Nanobody side chains at a helical site on a DUF2489 protein

How can a binder cover nonpolar side chains when charged groups lie right beside them? This site on a DUF2489 domain-containing protein from Gammaproteobacteria mixes leucine, valine and tyrosine with glutamate and arginine, on helices and a short loop. Shielding hydrocarbon from water is generally favorable, but burying a charge without a partner is costly.

Target sequence: MDVKDQEKIIDTCQSLVNDDINFIEGCRQLVSLRNQLNLENDSDFLPFVGVASETDGYPEPSIRENFSSDYLKRIDEEVSDYIALVRPSIVDACSALISKYKVL

Starting nanobody: DVQLVESGGGLVQAGGSLRLSCAASGFTFRYAVMYWGRQAPGKGREWVSGIGPDGIITAYASSVKGRFTISRDNAKNTLYLQMNNLKPEDTALYYCAKFSIGGGEGYYWGQGTQVTVSS

The predicted pose of the binder on its target:
């Protein structure tokens, strides 16, 4: 894994901590990076894998137009409540990854 | 396969207490957001309480706040609901739930445990 890849992990984590990225998309990006970089054995990613798994059916922005507005309103509320409960765990997981890959 | 098995329900007089348990299996419990819900006869399901993966963030319906306490033991894969100062309107089937939006499945629910509060 090169320095550019480490920087992508750190930048995504910092964006999650700062609330500068959509929460679900940020977690999905970290899972994608984990898979691209063959880090499946790195347990520091497991909290993000949990979020991605539990929200797998949550529509990406590009496909939301395929769903009724009533359905989207309901699941947006459910996801918002879910995020409020899981956010501290994800912020802690972000801090762990930032510390792991921080360059001296 | 997700399995949620509730226990600890029963008959109790108003003002009494019960402690519900939910044994969870088939998923990584410590990363899951967990909920308690209830359903009184002839009514829809009502959200009661939620708890984050590390047990730090909790939330309660206004009708139970101050009387009910949600907790979890991640080493035992078990969710709890301590119910104090029970009222007849708390009579319901109580079930634990795992959050999920995916795979064509909604929330995963247990079979429930009956709580009956006599006046």
């Amino acid at each position: 894994m090169d320095v550019k890849d480490q920087e992508k992990i750190i930048d995504t984590c910092q964006s999650l901590v700062n609330d500068d990225i959509n929460f679900i998309e940020g977690c999905r990006q970290l899972v994608s990076l984990r898979n691209q970089l063959n880090l499946e054995n790195d347990s520091d990613f497991l909290p993000f894998v949990g979020v991605a798994s539990e929200t797998d059916g949550y529509p990406e922005p590009s496909i939301r137009e395929n769903f009724s507005s009533d359905y989207l309103k309901r699941i947006d509320e459910e996801v918002s409540d879910y995020i409020a409960l899981v956010r501290p765990s994800i912020v802690d997981a972000c801090s762990a990854l930032i510390s792991k890959y921080k360059v001296l | 396969d997700v399995q949620l098995v509730e226990s600890g329900g029963g008959l109790v007089q108003a003002g009494g207490s019960l402690r519900l348990s939910c044994a969870a299996s088939g998923f990584t419990f410590r990363y899951a957001v967990m909920y308690w819900g209830r359903q009184a006869p002839g009514k829809g399901r009502e959200w009661v309480s939620g708890i984050g993966p590390d047990g730090i963030i909790t939330a309660y319906a206004s009708s139970v706040k101050g009387r009910f306490t949600i907790s979890r033991d991640n080493a035992k894969n078990t969710l709890y609901l301590q119910m104090n100062n029970l009222k007849p309107e708390d009579t319901a089937l109580y079930y634990c739930a795992k959050f999920s939006i995916g795979g064509g499945e909604g929330y995963y629910w247990g079979q429930g445990t009956q709580v009956t509060v006599s006046s």

All structures and binding effects here come from a structure prediction model, so they are presumably sensible guesses and have not been measured. Numbering runs sequentially along each chain and follows no antibody scheme.

At the start, the binder's CDR1 and CDR2 loops gather around target L85 and V86, while CDR3 reaches target E54, G57 and E78. Each step mutates the parent, meaning the best design so far, and is judged against it.

Step 1. What does V33L/F99V do to the starting design?

Prediction: The effect is strongly negative. In the parent, binder V33 in CDR1 nestles against target Y82, L85 and V86, and binder F99 in CDR3 lies against target E54, E78, V79 and Y82. The variant cannot be placed reliably on the target. Both replacements are nonpolar, which suggests that shape matters as well as greasiness.

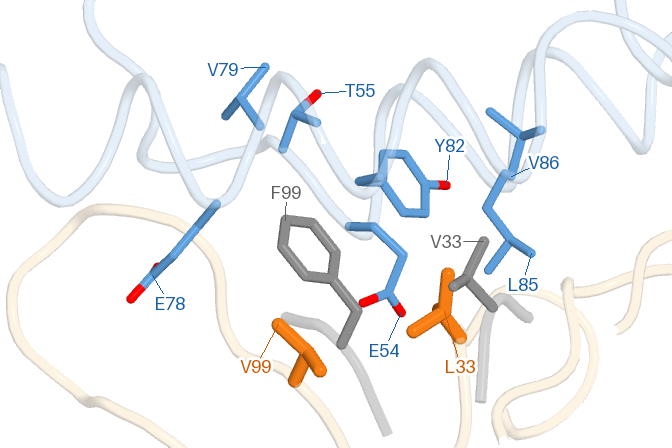
V33L/F99V near target E54, E78, Y82 and L85, with old side chains gray, new ones orange and target residues blue. Only one of the repeated predictions is pictured each time, with dashes for its possible hydrogen bonds; the text counts only contacts that most of the models share.

Step 2. How does R30E/S100Q compare with the same parent?

Prediction: The pair is predicted to be advantageous and is carried forward. Binder S100 in CDR3 only grazes target E54, whereas the longer glutamine rests against it and hydrogen bonds to the backbone of target S53. Binder I101 also gains contact with target Y58. Binder position 30 in CDR1 has no steady contact before or after, making Q100 the likelier contributor, though it is not tested alone.

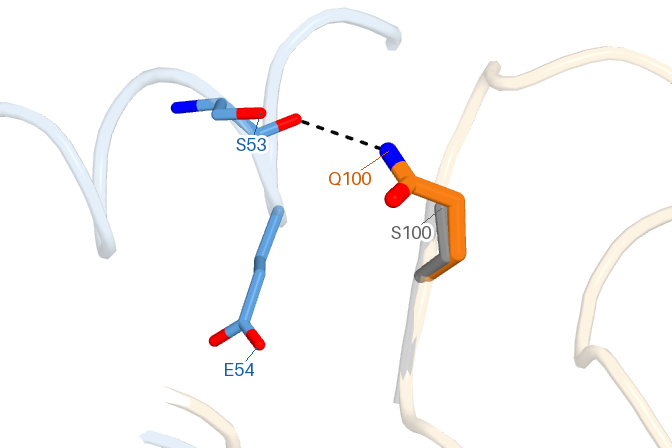
S100Q beside target S53 and E54.

Step 3. What follows from P53L/F99H?

Prediction: This is very damaging, and the parent stays. Binder P53 in CDR2 normally touches target V86, and binder F99 meets target E54 and Y82. No dependable binding mode emerges for the variant. Losing proline's rigidity or making the ring at 99 more polar could each be responsible.

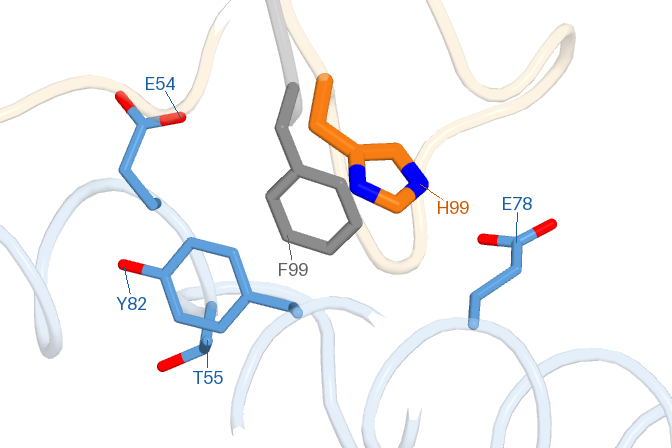
F99H among target E54, T55, E78 and Y82.

Step 4. How does the design respond to I51W/F99Y?

Prediction: The predicted effect is sharply negative. Binder I51 in CDR2 has only slight contact with target L85, while binder F99 sits against target E54 and Y82. Tryptophan adds bulk, and tyrosine adds a hydroxyl that may lack a partner, but the variant's placement is too uncertain to show either problem.

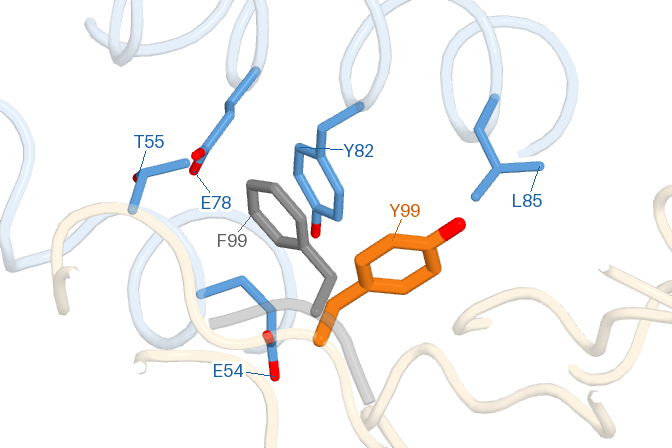
F99Y with target E54, E78, Y82 and L85.

Step 5. What is the effect of two new amides, D54N/I101Q?

Prediction: They are highly damaging. Binder D54 in CDR2 hydrogen bonds to target S89 but lies near the like charge of target D92. Binder I101 in CDR3 forms backbone hydrogen bonds with target E54 and G57 and leans on target G57 and Y58. Asparagine should ease the repulsion, yet no convincing complex forms, perhaps because polar glutamine suits the target loop poorly.

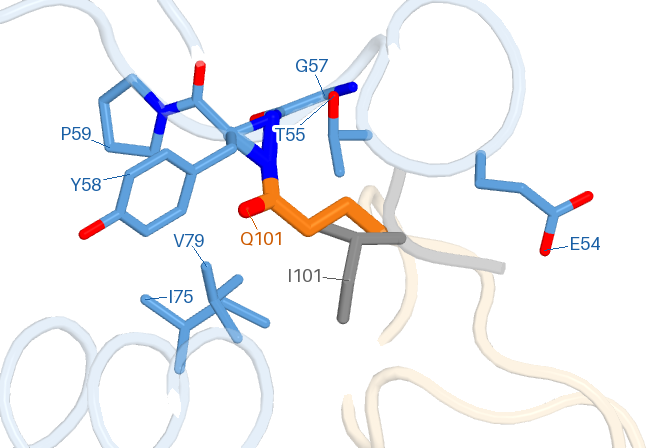
I101Q near target E54, G57, Y58 and I75.

Step 6. What happens with V33W/I57W?

Prediction: A large negative effect is expected. Binder V33 and the CDR2 residue I57 both touch target L85, with I57 also reaching target P88. Two indole rings may be too much for this close approach to the helix, although the model offers no trustworthy arrangement in which to check.

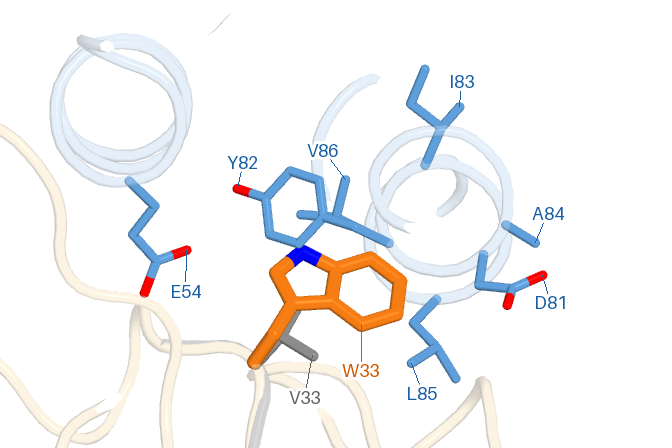
V33W laid onto the parent's pose, near target Y82, L85 and V86.

Step 7. Where does V33A/Y107F rank?

Prediction: It is very damaging and ranks far below the parent. Binder A33 still touches target Y82 and L85 but, lacking valine's methyl branches, no longer reaches target V86. Binder position 107 in CDR3 skims target E78 with either ring. Thinner packing at 33 is a plausible cause, though the missing hydroxyl may also count.

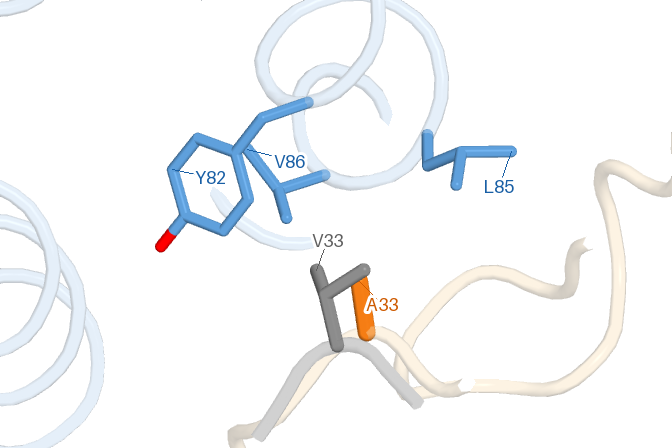
V33A facing target Y82, L85 and V86.

Step 8. What does G50F/I101Q do?

Prediction: The effect is strongly negative. Binder G50 in CDR2 lies just within reach of target L85, and a phenyl ring may not fit there. Binder I101 again gives up the nonpolar side chain that meets target G57 and Y58. The variant has no settled position, and since I101Q always comes with another mutation, its share is unknown.

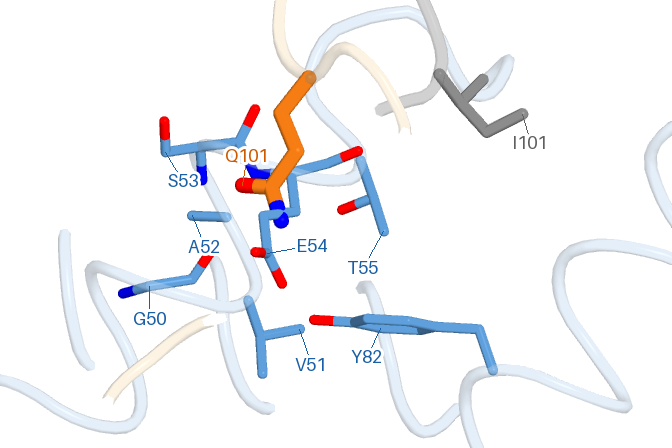
I101Q laid onto the parent's pose, near target S53, E54, T55 and Y82.

Step 9. How does replacing two CDR3 glycines, G102S/G106F, turn out?

Prediction: The predicted effect is positive, and this variant becomes the parent. Binder G106 has no lasting contact, but F106 lies against target Y71, R74, I75 and E78. Even arginine and glutamate have hydrocarbon stems that a ring can cover. Binder F99 also picks up target E78 and V79, and binder Y107 hydrogen bonds to target E78. Binder S102 loses glycine's faint contact with target G57, so the new ring is the more evident explanation, although serine could help shape the loop.

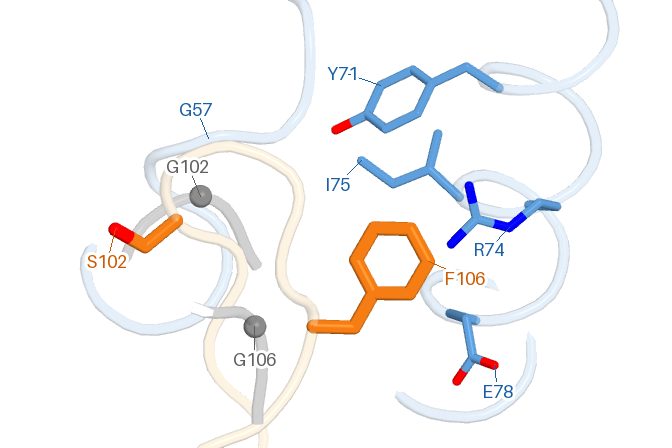
G102S/G106F with target G57, Y71, R74, I75 and E78.

Step 10. What comes of two lysines, V33K/F99K?

Prediction: They are predicted to be severely damaging. Positive charge might seem suited to target E54 and E78, but binder F99 also covers target V79 and Y82, and binder V33 occupies a nonpolar patch. The model finds no reliable complex, possibly because burying the lysines costs more than any salt bridge repays.

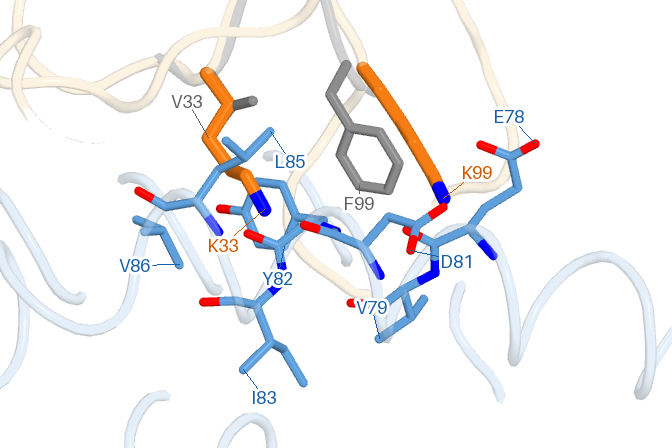
V33K/F99K laid onto the parent's pose, near target E78, V79, Y82, L85 and V86.

Step 11. How does I51F/I57V in CDR2 fare?

Prediction: Its effect is strongly negative. Binder I57 rests on target L85 and P88, whereas valine, one carbon smaller, holds no steady contact. Binder F51 also loses isoleucine's light touch on target L85. Either the shorter reach at 57 or a loop shifted by the ring at 51 could explain this.

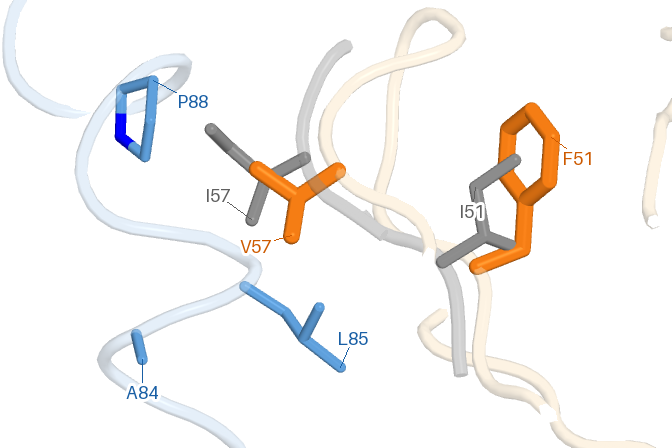
I51F/I57V near target A84, L85 and P88.

Step 12. What is expected of V33N/P53M?

Prediction: The pair is highly damaging. Binder N33 keeps target Y82 and V86 and hydrogen bonds to the Y82 backbone, but loses target L85. Binder M53 retains proline's contact with target V86 and also reaches target P47 and S89. These contacts do not readily explain so large a drop. Burying an amide or loosening the loop may carry a cost.

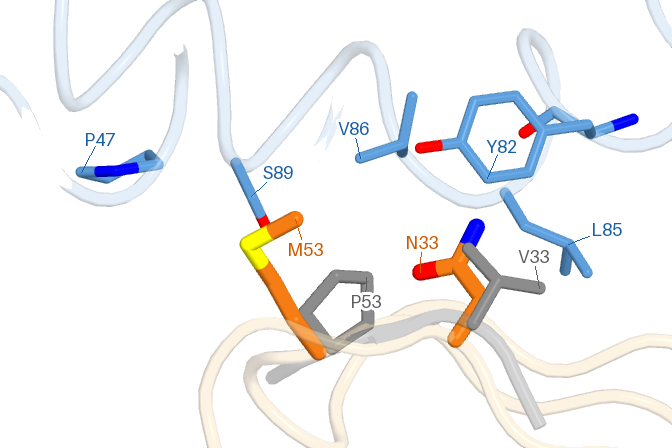
V33N/P53M with target P47, Y82, L85, V86 and S89.

Step 13. What does F99Y/F106G do to the parent?

Prediction: The predicted effect is large and negative. Glycine removes the binder ring that covers target Y71, R74, I75 and E78, while tyrosine brings a hydroxyl to the position that meets target V79 and Y82. The variant cannot be docked with confidence, and either mutation could be the cause.

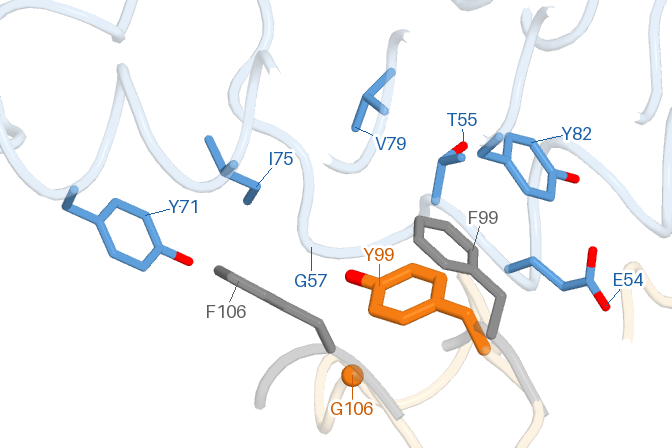
F99Y/F106G laid onto the parent's pose, near target E54, Y71, I75 and Y82.

Step 14. How does I57T/G104D compare?

Prediction: It is advantageous, and both mutations pass into the parent. Binder T57, branched like isoleucine, keeps contact with target L85 and P88. Since threonine is about the size of valine, size alone seems unlikely to explain step 11. In CDR3, binder D104 brushes target Y71, as glycine does, and now also target R74, whose opposite charge may attract it.

Elsewhere, binder D54 switches to a backbone hydrogen bond with target S89 and no longer sits close to target D92, while binder I101 loses its backbone bond to target G57. A better arrangement of charges may underlie the gain, but neither mutation is isolated.

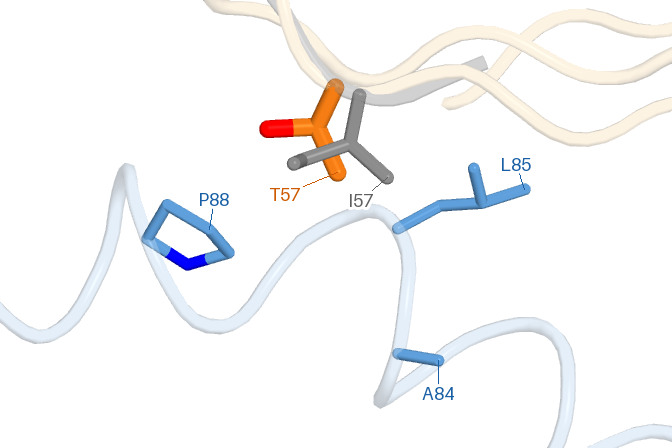
I57T beside target A84, L85 and P88.

Step 15. What results from G50L/F106N?

Prediction: This is very damaging. Leucine adds bulk where binder G50 just approaches target L85, and a small, polar asparagine is unlikely to cover target Y71 and I75 as binder F106 does. Both readings are tentative because the variant's binding mode is unresolved.

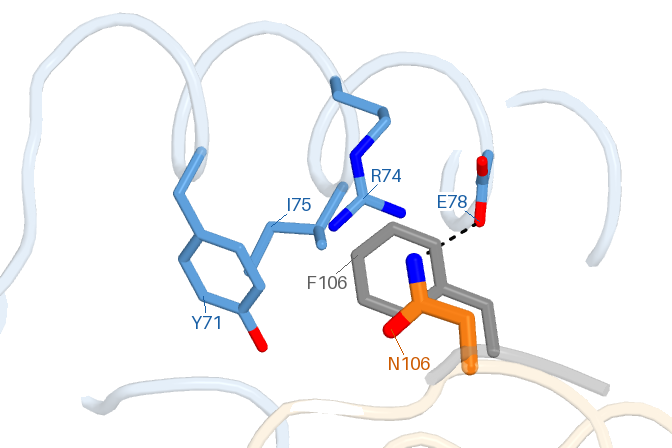
F106N near target Y71, R74, I75 and E78.

Step 16. What is the outcome of I101Y/F106H?

Prediction: The effect is sharply negative. Binder Y101 keeps the backbone bond to target E54 and adds a hydrogen bond to target Y71, though it loses target T55. Binder H106 hydrogen bonds to target E78 but gives up target Y71, R74 and I75. Binder F99 also loses target E78 and V79, and binder Y107 its bond to E78. The new hydrogen bonds apparently cannot make up for these losses.

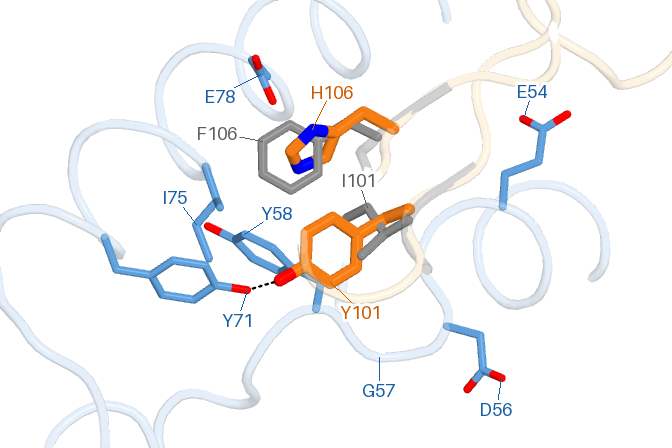
I101Y/F106H with target E54, Y58, Y71, I75 and E78.

Step 17. How does G52S/F106G fare?

Prediction: It is predicted to be highly damaging. Binder position 52 in CDR2 grazes target L85 either way, while binder G106 keeps only a trace of the ring's contacts, at target R74 and E78. Binder P53 slips from target S89 and binder T57 from target P88, and binder D54 changes how it bonds to S89. Losing the ring probably matters, but serine may disturb CDR2 as well.

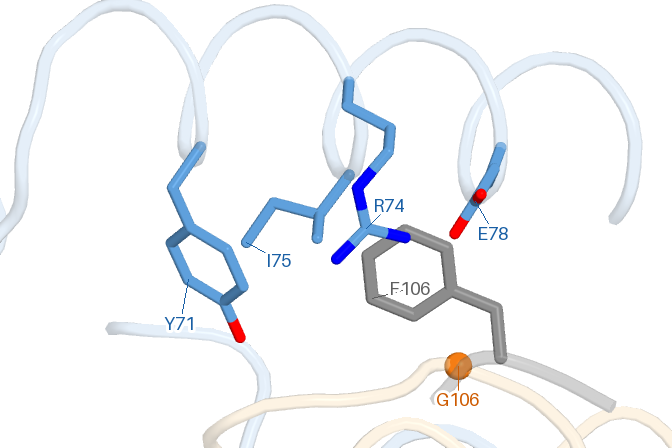
F106G facing target Y71, R74, I75 and E78.

Step 18. What happens with V33K/F99V?

Prediction: The effect is strongly negative, and the parent is retained. Binder K33 brings charge to the position facing target Y82, L85 and V86, and binder V99 probably cannot span target E54 to Y82 as phenylalanine does. No credible complex is available to separate the two effects.

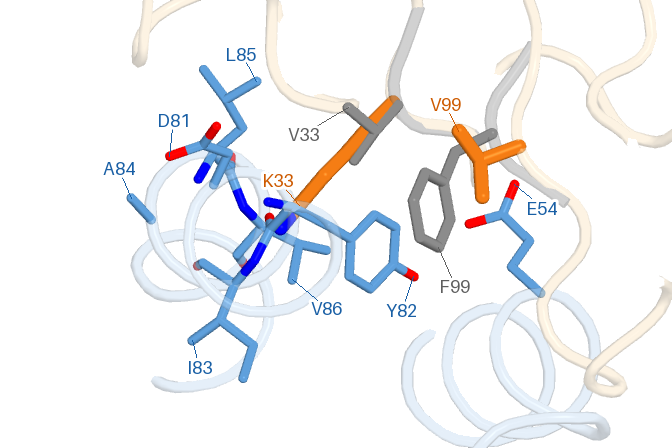
V33K/F99V laid onto the parent's pose, near target E54, Y82, L85 and V86.

The best design overall is that of step 14, carrying R30E/I57T/S100Q/G102S/G104D/G106F. It ranks far above the start, and its interface is predicted with confidence.

Its sequence: DVQLVESGGGLVQAGGSLRLSCAASGFTFEYAVMYWGRQAPGKGREWVSGIGPDGITTAYASSVKGRFTISRDNAKNTLYLQMNNLKPEDTALYYCAKFQISGDEFYYWGQGTQVTVSS

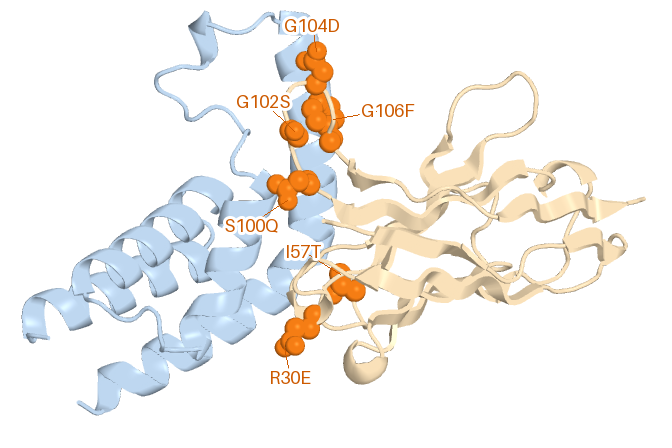
The whole final complex, with the target pale blue, the binder pale orange and side chains that differ from the start as orange spheres.

What does this target want from a binder? The predictions favor closely fitted nonpolar side chains at the center: a compact V33 against target Y82, L85 and V86, a branched I101 along the target loop at G57 and Y58, and phenyl rings at 99 and 106. Binder F99 spans target E54, E78, V79 and Y82, while binder F106 covers target Y71, R74, I75 and E78. Binder Y31, Y35, P53 and T57 extend this surface.

Around it, the favored polar groups have specific partners. Binder K98 forms a salt bridge with target E54, binder Q100 bonds to the backbone of target S53, and binder Y107 bonds to target E78.

The predictions disfavor variants that resize binder V33 or make it polar, replace F99, I101, F106 or P53, or enlarge binder positions 50 to 52. Because the mutations come in pairs, these preferences for single positions remain inferences. Overall, the predictions favor new hydrogen bonds where the nonpolar packing is also preserved.